The starting design was a nanobody against a plasmid stabilization protein from the Chryseobacterium group. Its CDR3 lay across the target's strands and reached a helix, while CDR1 and CDR2 met a neighbouring loop. All structures here were predicted, and every binding verdict was computed from them rather than measured.

Target: MKIEVTERFRDKVKRQMQYIALDKPLAAKKLNQLIFRKIKNISNYPKINRKSIFFEDENIRDLIVKGYLIVYEILSDEDKIVVFGFYKWEEKL

Starting nanobody: QVQLQESGGGLVQAGGSLRLSCAASRSLSSLNVMNWYRQPPGMQRELVATITTSGSTKYADSVKGRFTISRDRARNTVYLQMNSLKPEDTGVYYCNALTADREEYDSYDYWGQGTQVTVSS

Numbering is sequential along each chain. The binder's CDR1 and CDR2 rested on the target's Ile53, Phe54, Phe55 and Glu56. In CDR3, Arg102 formed salt bridges with the target's Asp57 and Glu73, Tyr105 covered its Val82 and Phe84, and Asp106 paired with its Arg8 and Lys12. This was the first template, meaning the best design so far. Every swap below was on the binder.

With Thr99→Pro and Ser107→Asn in CDR3, predicted binding suffered badly. No reliable pose emerged. Thr99 had made a backbone hydrogen bond to the target's Tyr87, and Ser107 had bonded to its Lys12 and Phe86 backbone. Proline lacks a backbone NH and asparagine needs more room than serine, so either could have interfered.

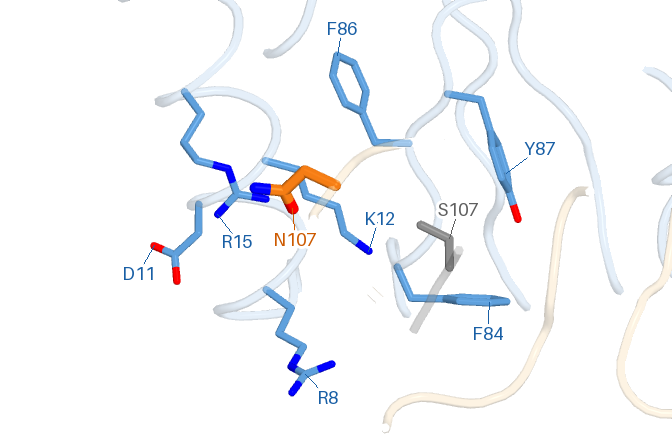
Ser107→Asn overlaid on the template's pose near target Lys12, Phe86 and Tyr87, with old side chains gray, new ones orange and target residues blue. These views use one predicted model apiece and draw its polar contacts as dashes; only those that persist from model to model count as bonds in the text.

Swapping in Ala100→Ser, Arg102→Lys, Tyr105→Met and Asp106→Gly, all in CDR3, gave a much weaker predicted binder. Its placement was uncertain. Lysine kept the charge but not arginine's broad bonding group, methionine gave up the hydrogen bond to the target's Glu73, and glycine could form no salt bridges.

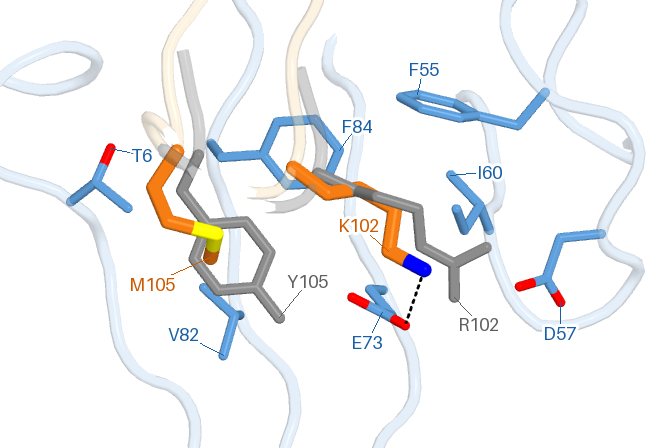
Arg102→Lys and Tyr105→Met by target Asp57, Glu73 and Phe84.

The next design carried Thr52→Met in CDR2 with Arg102→Tyr, Tyr105→Phe and Ser107→Tyr; computed affinity fell sharply. The model could not settle on a pose. Both polar links to the target's Glu73 had been altered, and a large ring replaced a small serine.

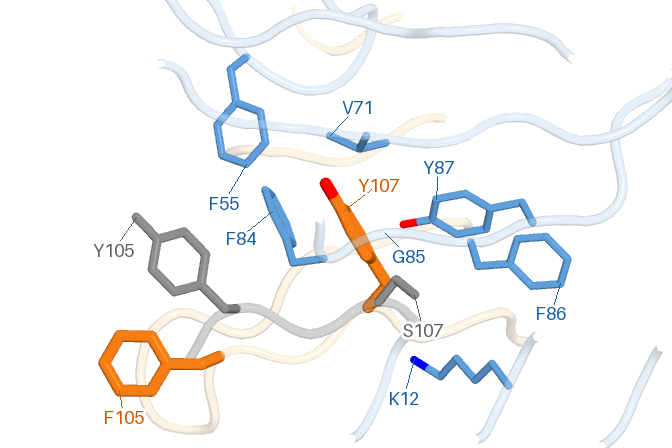
Ser107→Tyr and Tyr105→Phe overlaid on the template's pose near target Lys12, Phe84 and Tyr87.

As for Ser30→Gln in CDR1, Lys58→Gln in CDR2, Thr99→Ser and Ser107→Leu, modelled binding suffered greatly. Position 30 stayed clear of the target, and Gln58 still touched its Leu93. Ser99 lost the bond to the target's Tyr87. Leu107 reached the target's Phe54 but kept only a backbone bond to Lys12, so added nonpolar contact apparently did not cover the lost hydrogen bonds.

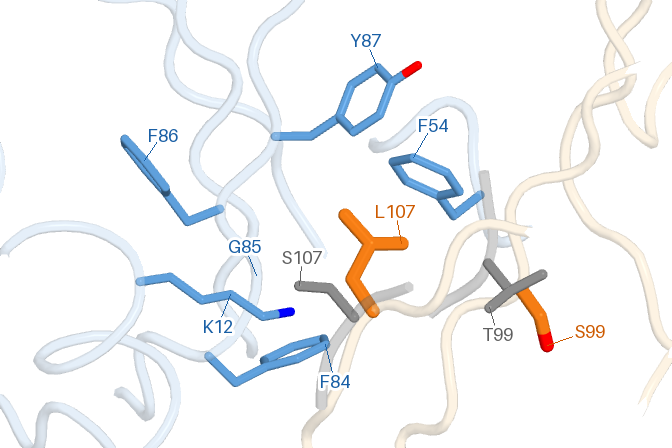
Ser107→Leu and Thr99→Ser by target Lys12, Phe54 and Tyr87.

Putting in Leu31→Thr in CDR1 with Leu98→Tyr, Ala100→Val and Arg102→Glu in CDR3 left a far weaker predicted binder. No convincing complex appeared. Glutamate would face the target's acidic Asp57 and Glu73, a likely repulsion, though the other swaps also disturbed contacts with its Phe54 and Phe55.

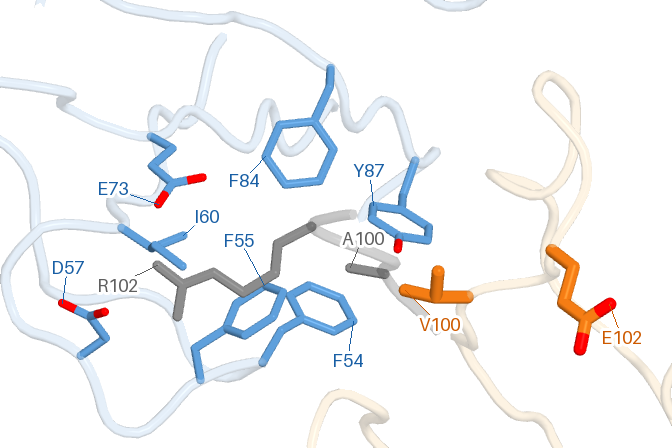
Ala100→Val and Arg102→Glu overlaid on the template's pose near target Phe55, Asp57 and Glu73.

Another design combined Val33→Phe in CDR1, Tyr59→Gly in CDR2, Asp106→Glu and Ser107→Leu; expected affinity dropped steeply. The pose was unresolved. Val33 had nestled against the target's Ile53 and Phe54, where a ring may not fit, and position 107 again lacked its hydroxyl.

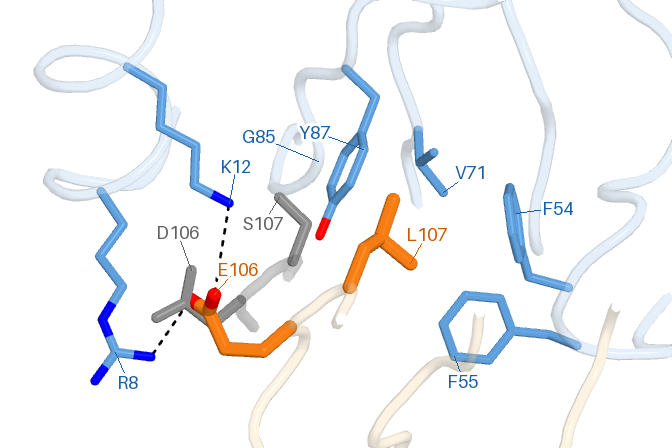
Ser107→Leu and Asp106→Glu by target Arg8, Lys12 and Tyr87.

For Tyr59→Ile, Tyr105→Arg and, further along CDR3, Tyr108→Phe, predicted binding suffered. Position 59 only grazed the target's Leu93 either way. Arg105 gained a salt bridge to the target's Glu73 and still met Val82 and Phe84, while Phe108 lost tyrosine's hydrogen bond to its Arg8. The new charge pair evidently did not offset the losses.

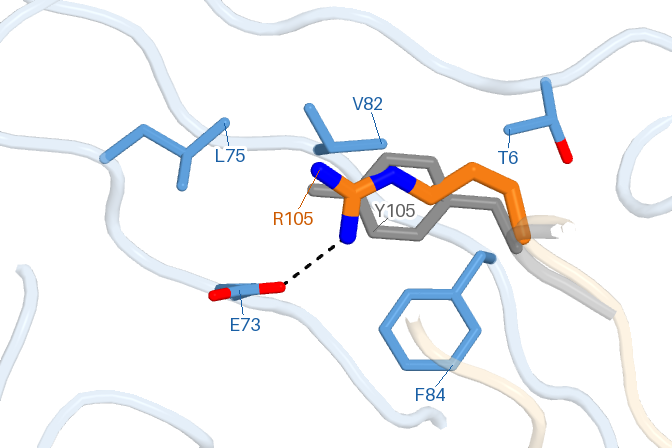
Tyr105→Arg by target Thr6, Glu73, Val82 and Phe84.

With Leu31→Val and Leu98→Asn swapped in, the binder was predicted to be much weaker. It could not be placed with confidence. Leu31 had touched the target's Phe55, and Leu98 its Phe54, Tyr87 and Trp89, an aromatic patch that probably suits polar asparagine poorly.

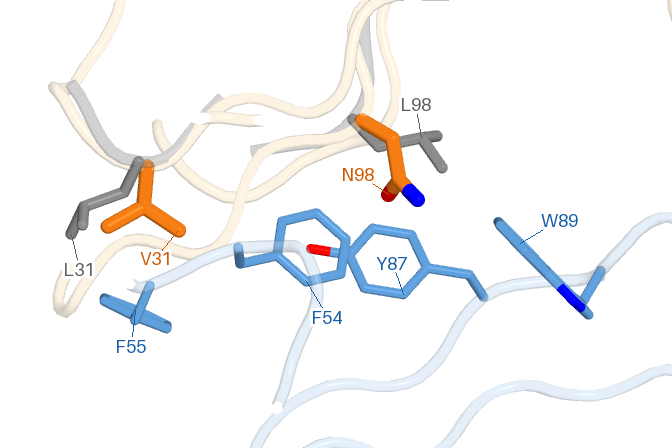
Leu98→Asn and Leu31→Val overlaid on the template's pose near target Phe54, Phe55, Tyr87 and Trp89.

Val33→Leu and Ser107→Glu came next; computed affinity decreased greatly. No dependable pose resulted. An acid beside the target's Lys12 sounds attractive, but serine had sat close against its Gly85 and Tyr87, and both replacements may have been too long.

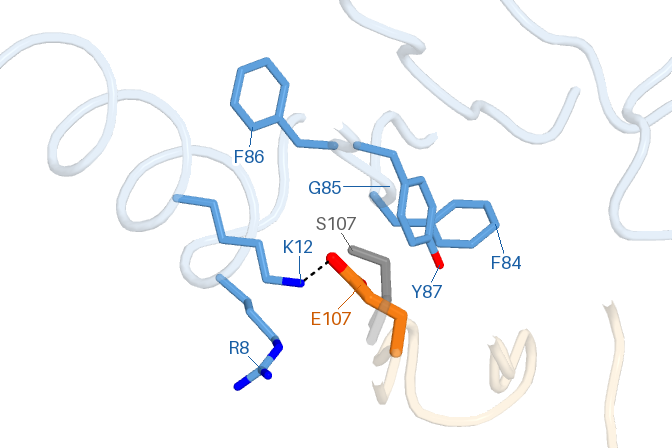
Ser107→Glu by target Arg8, Lys12, Gly85 and Tyr87.

In the case of Thr53→Trp and Ser54→Gln in CDR2, with Arg102→Phe and Ser107→Ile, modelled binding suffered severely. The binder's position was ill defined. Thr53 had hydrogen-bonded to the target loop's backbone, a close approach for tryptophan to match, and both CDR3 swaps removed polar groups that had gripped the target.

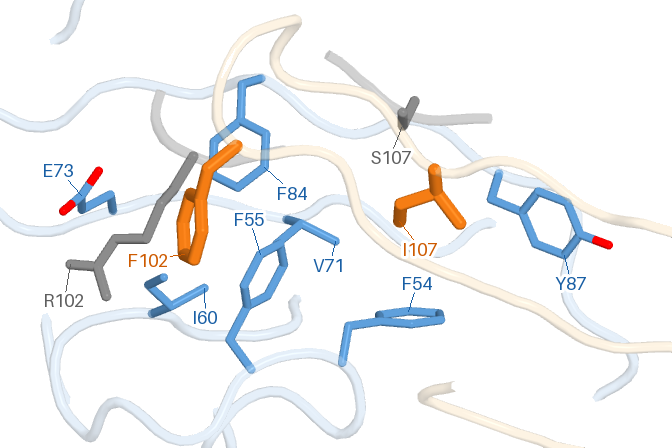
Ser107→Ile and Arg102→Phe by target Phe55, Ile60, Glu73 and Tyr87.

Swapping in Asp101→Asn and Tyr105→Thr in CDR3 produced a far weaker predicted binder. No trustworthy pose formed. Asp101 had merely brushed the target's Phe84, so the likelier cause was threonine being too short to span its Glu73, Val82 and Phe84.

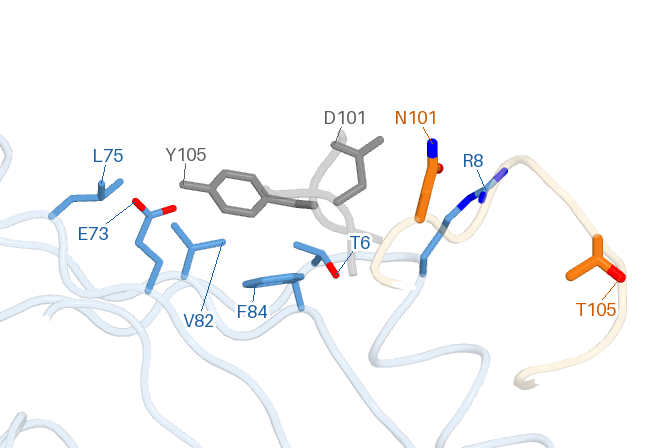
Tyr105→Thr and Asp101→Asn overlaid on the template's pose near target Glu73, Val82 and Phe84.

A design with Ser54→Thr, Thr99→Ile, Tyr105→Trp and Ser107→Asp followed; expected affinity fell far below the template's. Positions 54 and 99 kept their contacts. Trp105 reached the target's Leu75 but lost the Glu73 bond. Asp107 paired with the target's Arg8 and Lys12 while the binder's Asp106 lost its bridge to Lys12, suggesting that the two acids competed.

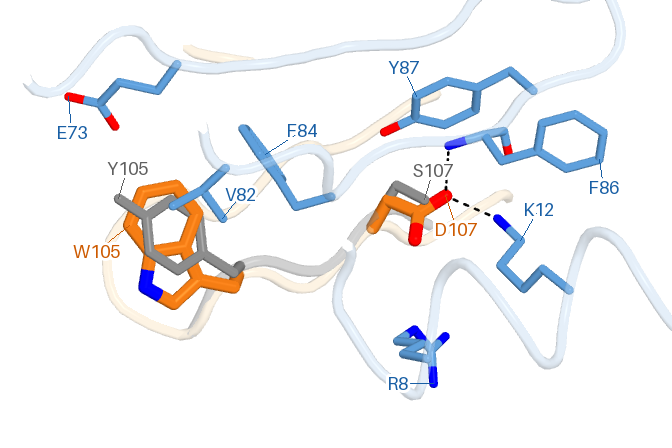
Ser107→Asp and Tyr105→Trp by target Arg8, Lys12, Glu73 and Phe84.

With Val33→Arg, Ser54→Asn, Arg102→Leu and Ser107→Arg, predicted binding suffered heavily. The complex stayed uncertain. The swaps removed the charge facing the target's acids and put arginines where its nonpolar Ile53 and positive Lys12 had been the neighbours.

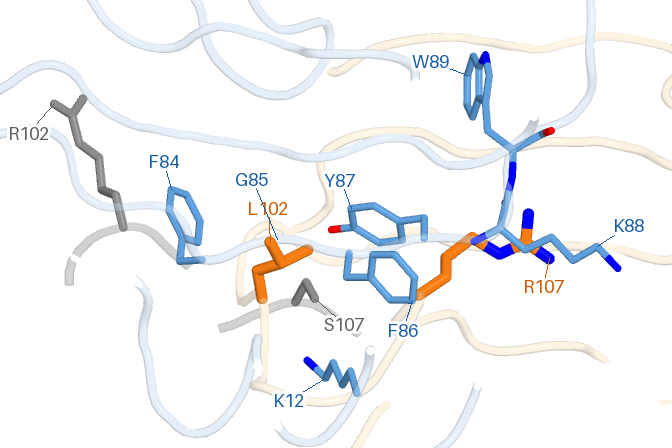
Arg102→Leu and Ser107→Arg overlaid on the template's pose near target Lys12, Phe84 and Tyr87.

Swapping in Thr52→Tyr and Asp106→Glu left the design predicted to bind about like the template. Tyr52 still leaned on the target's Ile53, and Glu106 held its Arg8 but not Lys12. Both positions seemed to have some latitude, unless a gain masked a loss. The template stayed.

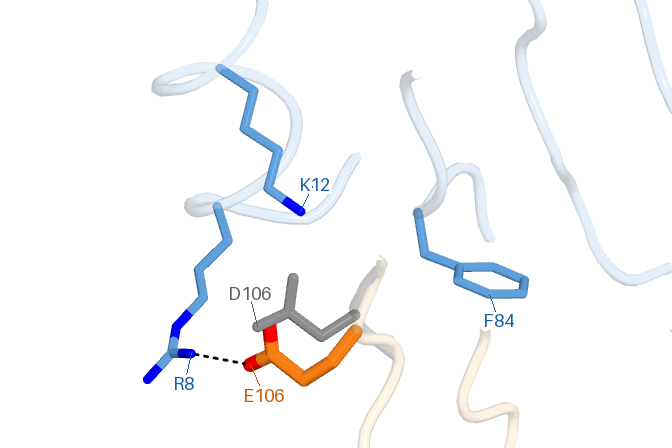
Asp106→Glu by target Arg8, Lys12 and Phe84.

The next design had Val33→Ile, Ser54→Tyr, Leu98→Val and Tyr105→Ile; computed affinity decreased sharply. No clear pose was found. Small shape changes at 33 and 98 could have upset the fit around the target's Phe54, and isoleucine offered no hydroxyl for its Glu73.

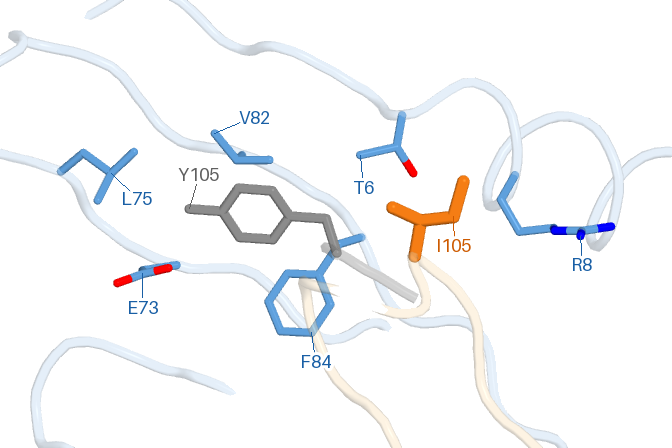
Tyr105→Ile by target Glu73, Val82 and Phe84.

For Leu31→Asn and Ser54→Asp, predicted binding improved. Asn31 touched the target's Phe54 as well as Phe55, perhaps fitting the loop more closely. Asp54 stayed against the target's Glu56, and the contacts did not explain why neighbouring acids were tolerated. This became the template.

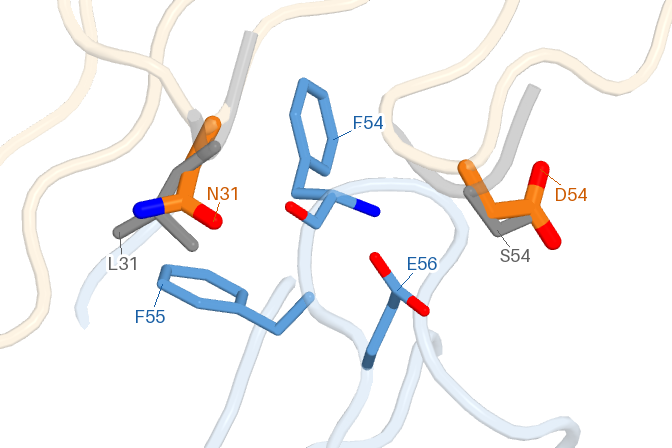
Leu31→Asn and Ser54→Asp by target Phe54, Phe55 and Glu56.

Swapping Asn31→Gly, Thr52→Ile and Lys58→Asn into it gave a stronger predicted binder. Gly31 only skimmed the target's two phenylalanines, and Asn58 had less contact with its Leu93. Ile52 kept the contact with the target's Ile53, plausibly a better nonpolar match, though its share could not be separated. All three carried forward.

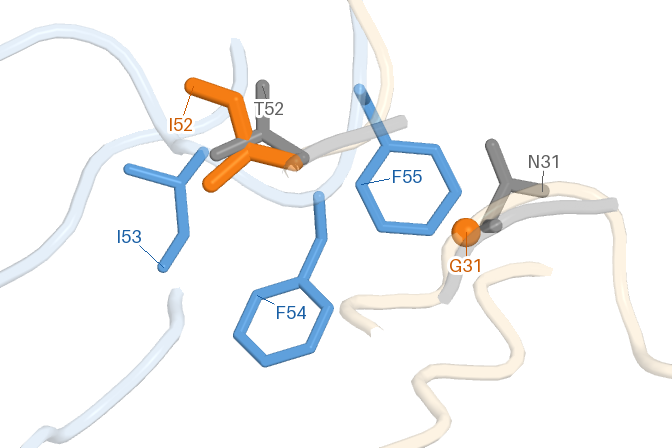
Asn31→Gly and Thr52→Ile by target Ile53, Phe54 and Phe55.

That template received Leu28→Ile and Asn32→Ala in CDR1, Thr53→Ala and Thr99→Val; computed affinity increased. Positions 28 and 32 had little or no target contact, and Val99 preserved the backbone bond to the target's Tyr87. Ala53 gave up threonine's side-chain hydrogen bonds, kept the backbone bond to the target's Ile53, and touched Phe55 as well as Phe54. A smaller residue may have let the loops sit closer. This design became the template.

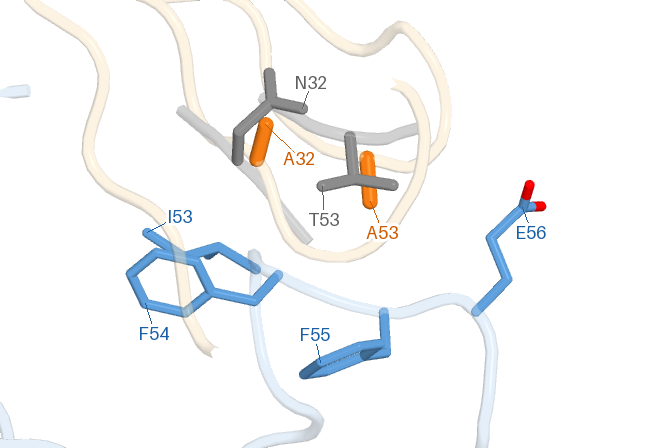
Thr53→Ala and Asn32→Ala by target Ile53, Phe54 and Phe55.

With Asn58→Tyr, Leu98→Tyr and Tyr105→Arg, modelled binding suffered badly. Tyr58 still met the target's Leu93, Tyr98 added contact with its Trp89, and framework Leu47 reached its Glu91. Arg105 bridged to the target's Glu73 but left Phe84. Losing that ring contact may have cost more than the additions returned.

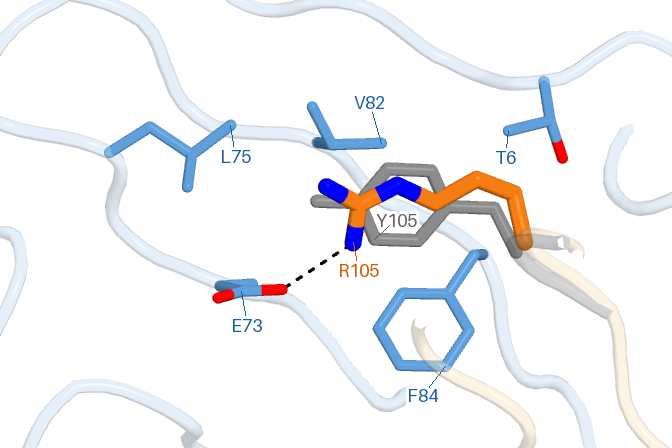
Tyr105→Arg by target Glu73, Val82 and Phe84.

The best design therefore carried Ile28, Gly31, Ala32, Ile52, Ala53, Asp54, Asn58 and Val99. It had a confidently modelled interface and was predicted to bind far better than the start.

Final nanobody: QVQLQESGGGLVQAGGSLRLSCAASRSISSGAVMNWYRQPPGMQRELVATIIADGSTNYADSVKGRFTISRDRARNTVYLQMNSLKPEDTGVYYCNALVADREEYDSYDYWGQGTQVTVSS

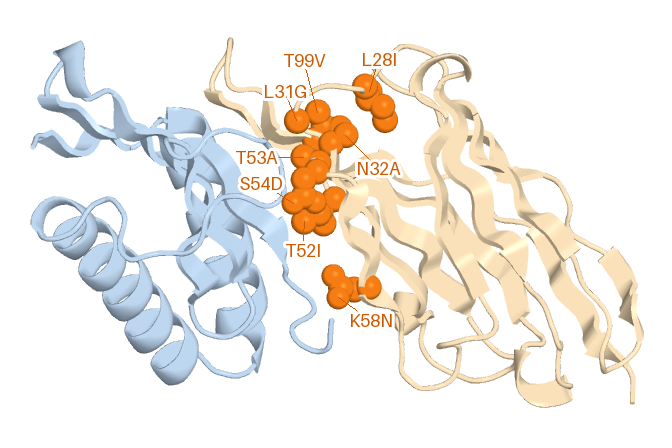
The whole final complex, with the target pale blue, the binder pale orange and side chains changed from the start as orange spheres.

Since swaps always came in groups, position-level lessons are inferences. The predictions favored keeping the CDR3 core: Arg102 for the target's Asp57 and Glu73, Tyr105 to offer Glu73 a hydroxyl and cover Val82 and Phe84, an acid at 106 for Arg8, and small, polar Ser107 for Lys12 and the Phe86 backbone. Every design that changed binder position 33, 98, 100, 102, 105 or 107 fared worse.

Against the target's Ile53, Phe54 and Phe55, the predictions favored compact, mostly nonpolar residues: Val33, Ile52, Ala53, Leu98 and Ala100. Backbone bonds completed the final fit, from the binder's Gly31 to target Phe54, Ala53 to target Ile53, and Val99 and Ala100 to target Tyr87. They argued against bulk or charge at 107, losing the arginine at 102, and trading tyrosine's ring and hydroxyl at 105 for a salt bridge or a larger surface.